Designing a minibinder against a Lichtheimia CWF21 domain-containing protein

The target is a CWF21 domain-containing protein from Lichtheimia, possibly just one domain of it.

Target sequence: MPQQDKLNAQKIHQYLMELDSQAADTGRHRYTAKEVQYMQERLNEIEQLYKQDVLGEYTASKDDPEHQTQSQIANEIKSTRDTLKQMRNNAL

Starting binder: SPSAAELARIERQHERRLRKFKSLQRRLQRAAASPSTSPEWRAALEEMIRVIEKIISVIERKLRSVRAARAAL

Predicted complex (target, then binder):
Amino acid sequence: MPQQDKLNAQKIHQYLMELDSQAADTGRHRYTAKEVQYMQERLNEIEQLYKQDVLGEYTASKDDPEHQTQSQIANEIKSTRDTLKQMRNNAL
Amino acid sequence: SPSAAELARIERQHERRLRKFKSLQRRLQRAAASPSTSPEWRAALEEMIRVIEKIISVIERKLRSVRAARAAL
Repeated sequence: MPQQDKLNAQKIHQYLMELDSQAADTGRHRYTAKEVQYMQERLNEIEQLYKQDVLGEYTASKDDPEHQTQSQIANEIKSTRDTLKQMRNNAL
Repeated sequence: SPSAAELARIERQHERRLRKFKSLQRRLQRAAASPSTSPEWRAALEEMIRVIEKIISVIERKLRSVRAARAAL
């Protein structure tokens, strides 16, 4: 690899880490591990609010239409968590 | 059976939660709609948006139930 291209990529990465709140505004840059971690924390907060505040009213019957929706939400949270973990492994 | 005051508290609680999730959803939708957002980042945002949509559906159903219970008093 050309040494100049690697140095320039390191400078850009460092700059994006210093401006975390503006990373989404720089366009088509790949995501950083810190950005993915922030999204993982957001997902944890969503799940916590859902479990504590929404599931606290029990509708556990399998015949209840809300049971299917609750299962879908749980599956989608798990799927999103798996996606973010994979992105974390691929992040800059 | 819950009191009128308890039902009113529950309704306000669900209304506050609904506003929080809808606000988060709008922020994610704006980010996902940006032409500058990478395809991989957009896909992750859309997954989170789908989770929030289903949570909002649950809260709206609970709100309808609480409002119906209040109207029956």

Every structure and binding outcome here comes from a model, and none has been measured.

We begin with Arg61→Tyr, at a position in the binder's second helix that rests against target Glu66. The substitution is computed to be unfavorable, so the starting binder remains our working design. No reliable pose emerges, but a positive side chain plausibly suits that acidic neighbor better than a neutral ring.

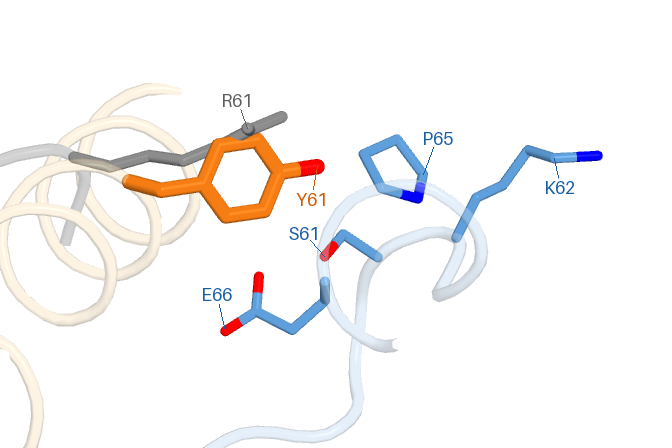
Arg61→Tyr near target Pro65 and Glu66, with the old side chain in gray, the new one in orange and target residues in blue. Dashes in these pictures mark polar contacts in a single prediction; some don't hold up in repeat predictions, and the text doesn't count them.

The next candidate pairs Glu47→Asp with Ile55→Ala, both in the second helix. Glu47 hydrogen-bonds to target Thr80 and Thr83, while Ile55 lies against target Tyr50 and Ile73. The pair underperforms in silico and is dropped. Again the model cannot place the binder with confidence. Both side chains get shorter, so lost reach or lost hydrophobic packing could be responsible.

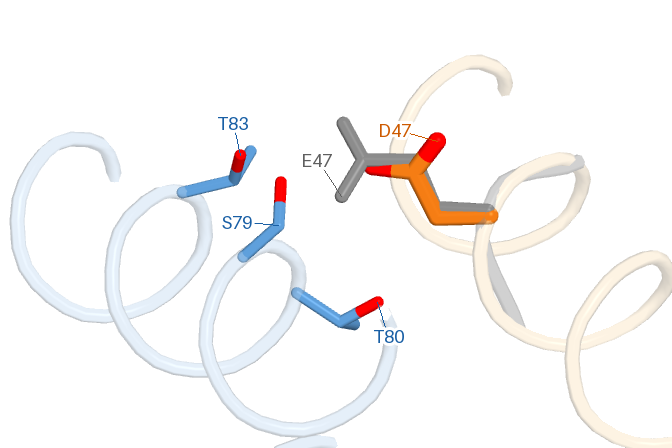
Glu47→Asp, laid onto the earlier pose, with target Ser79, Thr80 and Thr83.

Now take Gln13→Lys and Trp41→Tyr. Gln13, in the first helix, has no lasting target contact; Trp41, in the second, spreads across target Tyr31, Glu35, Val36, Met39 and Met87. This candidate outperforms in silico by a wide margin and becomes the working design. Lys13 only grazes target Gln52, and Tyr41 keeps Glu35 and Met39. The binder also shifts, bringing its Phe21 onto target Tyr50 and its Leu24 onto target Glu45. Perhaps the smaller ring lets the helices settle better, though we cannot credit either substitution alone.

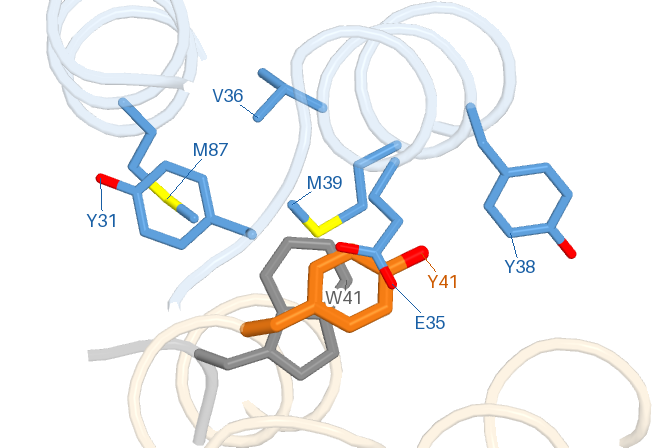
Trp41→Tyr among target Tyr31, Glu35, Val36, Tyr38, Met39 and Met87.

Val51→Ile enlarges a second-helix residue that now touches target Glu76. It is computed to be favorable, and we carry it forward. Ile51 reaches target Ile77 as well, and the added methyl group probably fills hydrophobic space there. The gain comes even though binder Glu47 loses its hydrogen bond to target Thr80.

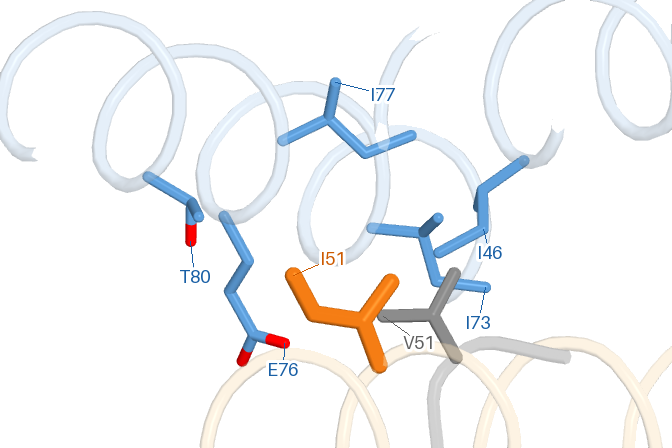
Val51→Ile with target Ile46, Ile73, Glu76, Ile77 and Thr80.

We turn to Leu24→Phe with Ala43→Glu. Leu24, in the first helix, sits on target Glu45 and Ile46, and Ala43, in the second, makes no consistent contact. In silico the candidate underperforms, so we keep the working design. Phe24 adds target Arg42 and Leu49 to its neighbors, while Glu43 finds no partner. The contacts do not explain the loss, and they show that touching more need not mean fitting better.

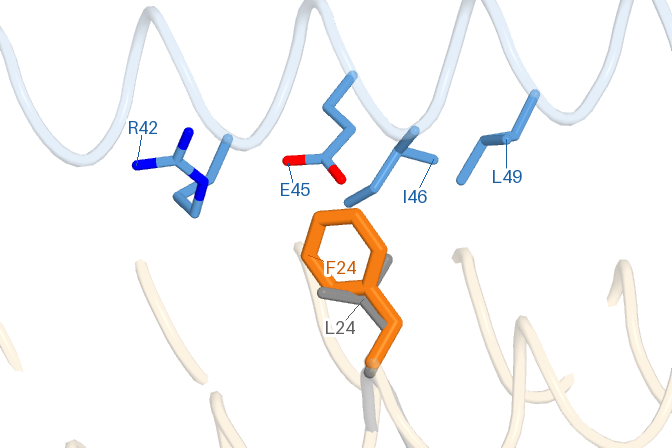
Leu24→Phe near target Arg42, Glu45, Ile46 and Leu49, with the old binder laid onto the new pose.

Glu46→Val and Lys54→Glu both fall in the second helix. Glu46 has no regular partner, whereas Lys54 leans on target Ile73 and forms a salt bridge with target Glu76. The combination is computed to be unfavorable and is set aside. The binder adopts a different pose, with Glu54 engaging target Tyr38 and Arg42 and Val46 still unengaged. Placing an acid opposite Glu76 may well disfavor the previous arrangement.

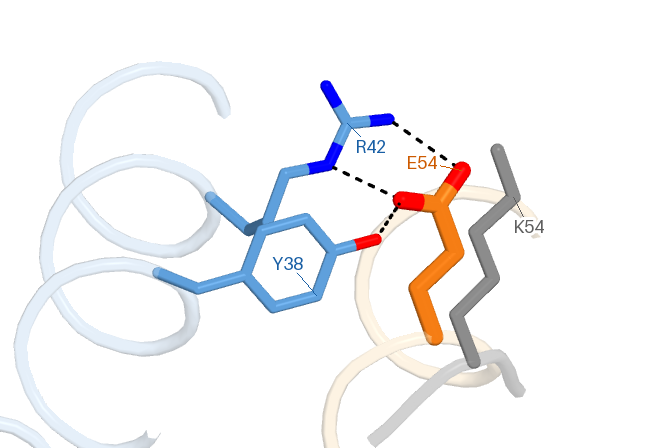
Lys54→Glu with target Tyr38 and Arg42, the old binder superimposed on the new pose.

Tyr41→Phe removes just a hydroxyl from the binder ring that lies on target Glu35 and Met39. This underperforms in silico, and tyrosine stays. Phe41 keeps both neighbors and adds target Tyr38, but binder Ala44 loses target Met87. A polar tip may suit this partly charged patch, although the contacts give no firm explanation.

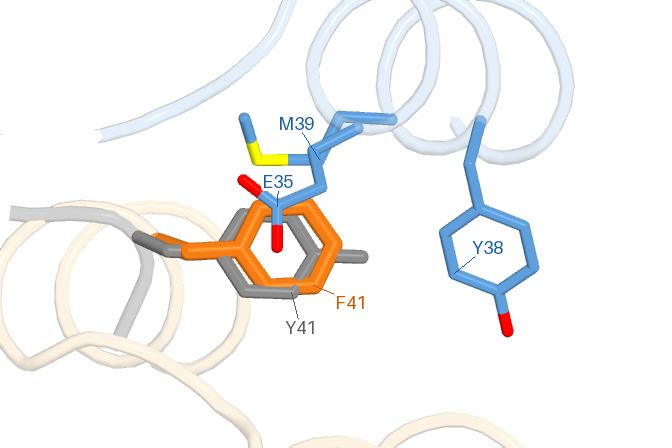
Tyr41→Phe beside target Glu35, Tyr38 and Met39.

Next come adjacent substitutions, Ile51→Ser and Ile52→Trp. Binder Ile51 contacts target Glu76 and Ile77, and Ile52 contacts target Ile46. The result is computed to be strongly unfavorable, and both isoleucines are retained. In a changed pose, Ser51 lies by target Arg42, while Trp52 meets Arg42, Leu43, Ile46 and Thr80. A small polar residue next to a very bulky one probably spoils the hydrophobic fit.

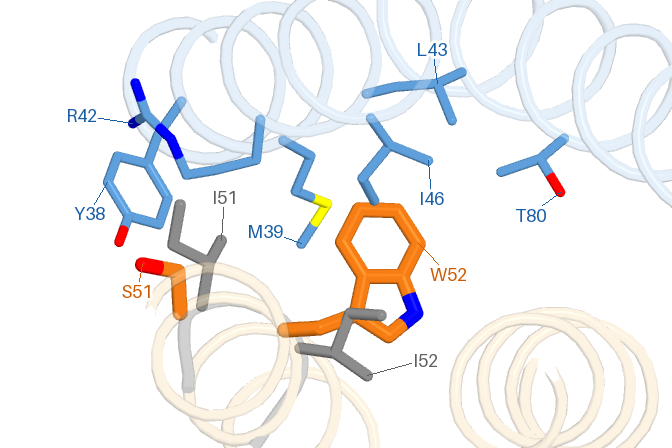
Ile51→Ser and Ile52→Trp near target Met39, Arg42, Leu43, Ile46 and Thr80, with the old binder laid onto the new pose.

Toward the binder's amino terminus, we have Pro2→Tyr and His14→Ile. Pro2, in the opening loop, has no stable contact, and His14, in the first helix, hydrogen-bonds to target Asp53. Together they outperform in silico, giving a new working design. Tyr2 rests on target Tyr58 and hydrogen-bonds to the backbone of Glu57 and Thr59, while Ile14 has no steady partner. Binder Leu7 and Ile10 also close on Tyr58. Engaging this target loop seems the likely benefit, though the substitutions are not tested separately.

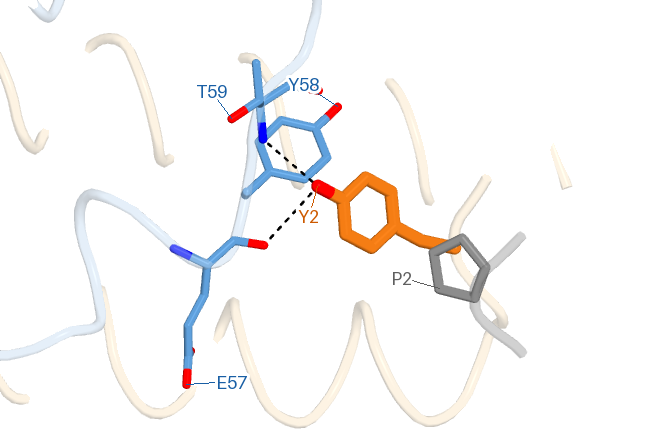
Pro2→Tyr with target Glu57, Tyr58 and Thr59.

Arg9→His and Arg17→Lys lie in the first helix. Arg9 has no settled contact; Arg17 hydrogen-bonds to the backbone of target Leu49 and touches Leu49, Gln52 and Val54. The pair is computed to be roughly neutral and is not adopted. His9 remains unengaged, and Lys17 preserves the backbone bond while lying against target Val54 and Leu55, so lysine apparently does a similar job.

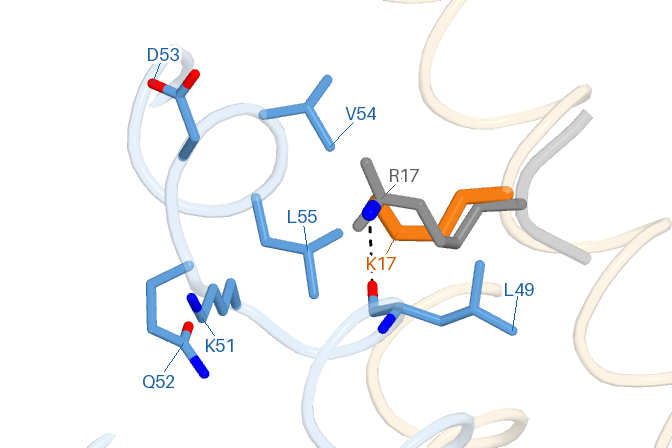
Arg17→Lys with target Leu49, Gln52, Asp53, Val54 and Leu55.

Consider Glu40→Ala with Glu47→Gln, which remove acids from the second helix. Glu40 lies against target Arg30 and Tyr31, and Glu47 sits near the like charge of target Glu76. In silico this makes little difference, and the working design stands. Ala40 holds on to Tyr31, while Gln47 touches target Ile12. Relief of repulsion might offset lost packing, or neither may matter much.

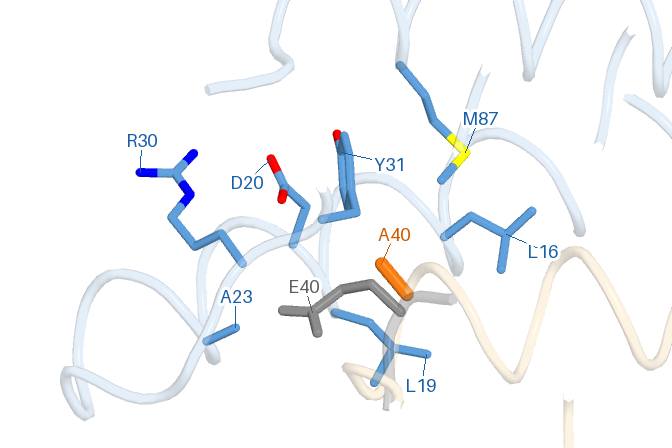
Glu40→Ala near target Leu16, Leu19, Arg30, Tyr31 and Met87.

Phe21→Glu changes a first-helix residue that covers target Ile46, Leu49 and Tyr50. It underperforms heavily in silico, so phenylalanine stays. Glu21 retains only Leu49, and binder Ser65 loses a hydrogen bond to target Tyr58. The likely cost is twofold: the ring's packing disappears, and a charge faces a greasy surface that cannot replace the water around it.

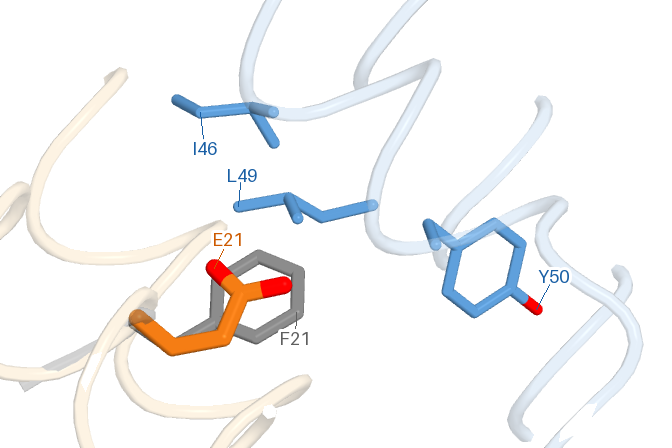
Phe21→Glu against target Ile46, Leu49 and Tyr50.

In the second helix we try Met48→Ile and Lys62→Ile. Met48 nestles among target Met39, Arg42, Leu43 and Ile46. Lys62 hydrogen-bonds to the backbone of target Leu55 and Tyr58 and pairs with Glu66. The candidate is computed to be unfavorable, and we leave it behind. Ile48 touches target Met39 and Thr80, while Ile62 merely brushes the lysine's former partners. Isoleucine has neither methionine's flexible reach nor lysine's charged tip, and either loss could explain the result.

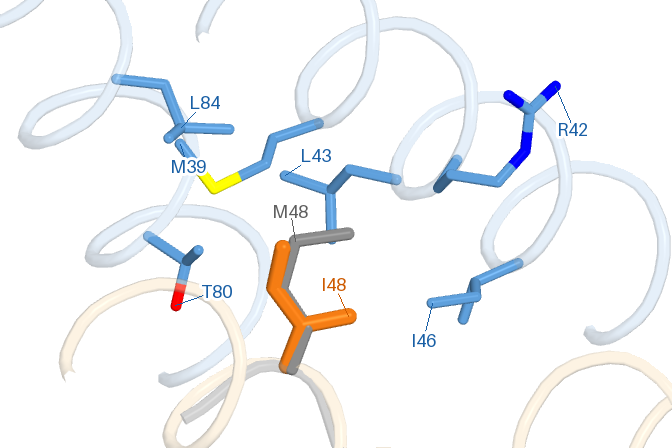
Met48→Ile among target Met39, Arg42, Leu43, Ile46, Thr80 and Leu84.

Arg50→Thr alters a second-helix residue with no persistent target contact. Computed performance is about level, and we keep arginine. Thr50 finds no partner either, which suggests this position contributes little to the interface.

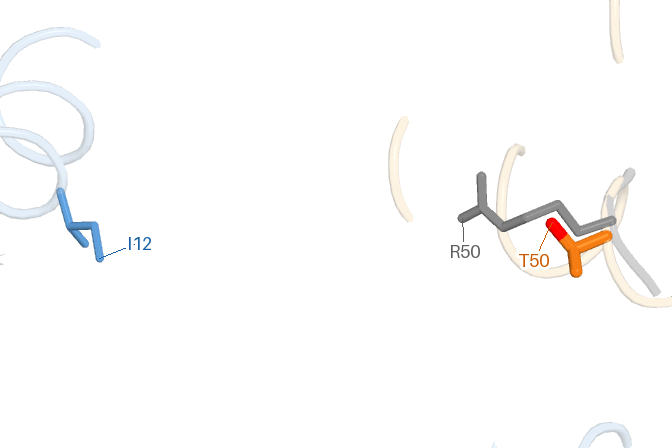
Arg50→Thr with target Ile12.

Back in the first helix, we combine Ile14→Phe and Arg17→Ala. Ile14 has no steady partner, while Arg17 still bonds to the backbone of target Leu49 and touches Gln52 and Val54. This pair is computed to be favorable and enters the working design. Phe14 lies on target Glu57 and Tyr58, and Ala17 touches target Asp53. Binder Lys13 gains a hydrogen bond to the backbone of target Gln52, and binder Lys20 a salt bridge with Asp53. The ring may reach the loop where isoleucine could not, and alanine may make room for the lysines, but their shares are unresolved.

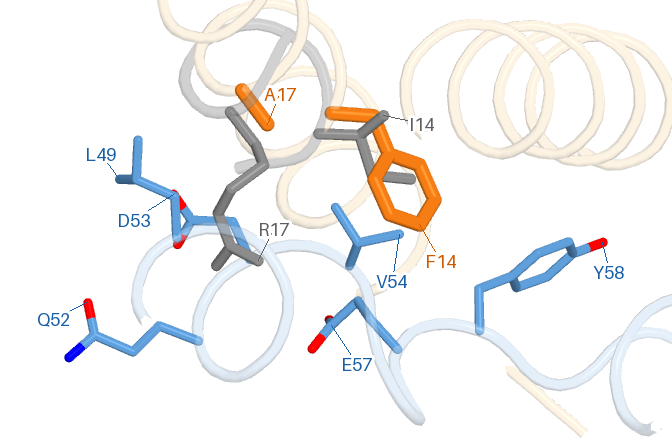
Ile14→Phe and Arg17→Ala with target Leu49, Gln52, Asp53, Val54, Glu57 and Tyr58.

Ser65→Arg lengthens a second-helix residue that hydrogen-bonds to target Tyr58. The candidate outperforms in silico, and we adopt it. Arg65 bonds to the backbone of target Tyr58 and Thr59, lies against Tyr58 and Ala60, and forms a salt bridge with Glu66. Its long arm and positive, hydrogen-donating tip appear well matched to a loop with an acid nearby.

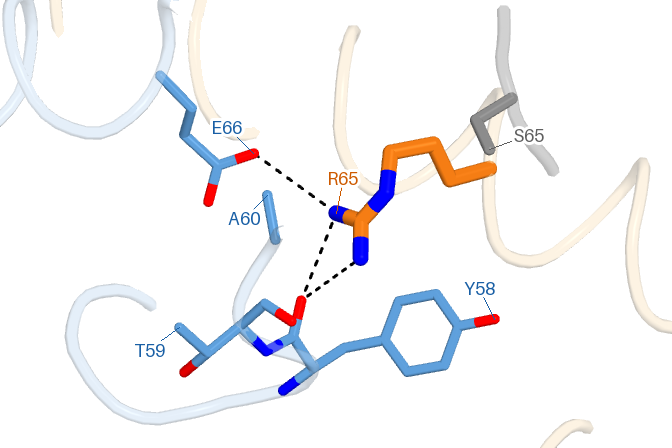
Ser65→Arg with target Tyr58, Thr59, Ala60 and Glu66.

With Lys13→Arg, we revisit a first-helix residue that bonds to the backbone of target Gln52, touches Asp53 and pairs with Glu57. The computed outcome is essentially unchanged, so lysine remains. Arg13 keeps the backbone bond and moves its salt bridge to Asp53. Either positive side chain seems able to serve these acids.

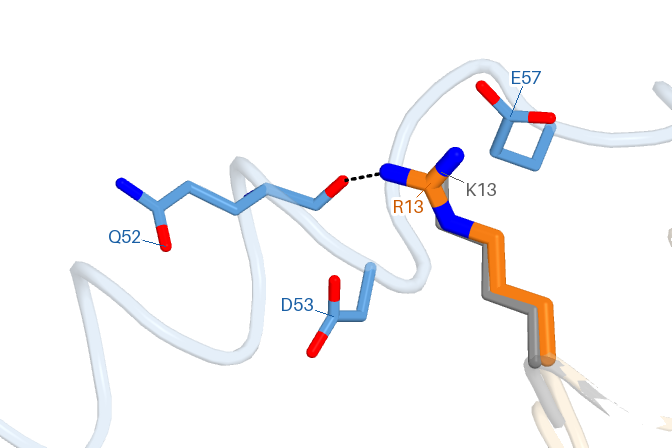
Lys13→Arg with target Gln52, Asp53 and Glu57.

Leu28→Ala trims a first-helix residue resting on target Arg42. It performs about equally in silico and is not carried forward. Ala28 loses the contact, while binder Tyr41 gains target Tyr31 and a hydrogen bond to the backbone of target Glu35. The leucine's contact may be dispensable, or these adjustments may compensate.

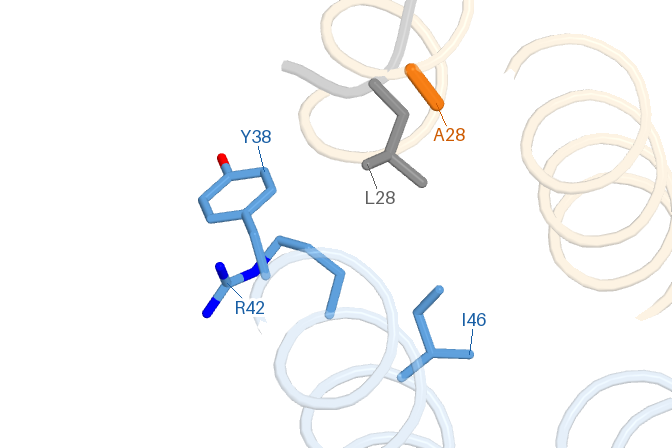
Leu28→Ala near target Tyr38, Arg42 and Ile46.

The best design overall is the one that introduced Ser65→Arg. Relative to the start, it also carries Pro2→Tyr, Gln13→Lys, His14→Phe, Arg17→Ala, Trp41→Tyr and Val51→Ile. It far outperforms the starting binder in silico, with a confidently predicted interface.

Final binder: SYSAAELARIERKFERALRKFKSLQRRLQRAAASPSTSPEYRAALEEMIRIIEKIISVIERKLRRVRAARAAL

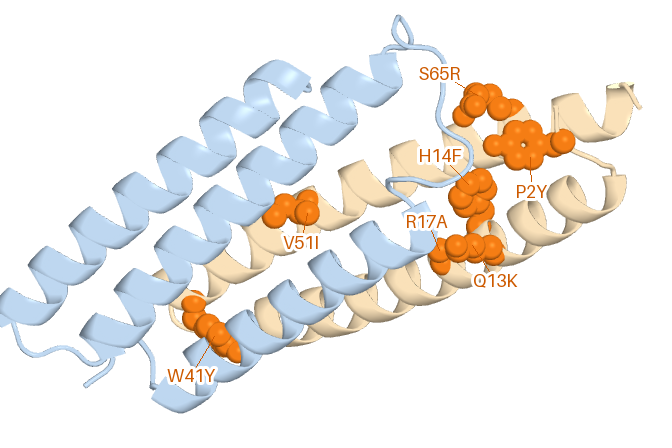
The final complex, with the target in pale blue, the binder in pale orange and side chains that differ from the start as orange spheres.

So what does this target want? The predictions favor a hydrophobic center: binder Phe21 over target Ile46, Leu49 and Tyr50, and binder Ile51 against target Ile77. Binder Met48, Ile52 and Ile55 complete that surface, though each was changed only alongside another residue. Beside target Glu35 and Met39, binder position 41 does better with tyrosine than with phenylalanine.

Around the target's Tyr58 loop, the predictions favor aromatic rings at binder positions 2 and 14, each introduced as part of a pair, and arginine at 65. They also lean toward positive side chains facing the target's acids: binder 13 near Asp53 and Glu57, 54 near Glu76, and 61, 62 and 65 around Asp64 and Glu66. Binder positions 28 and 50 appear tolerant. The changes to avoid, as modelled, are putting charged or small polar residues in the hydrophobic center, crowding it with larger rings, and removing or reversing the positive charges that face those acids.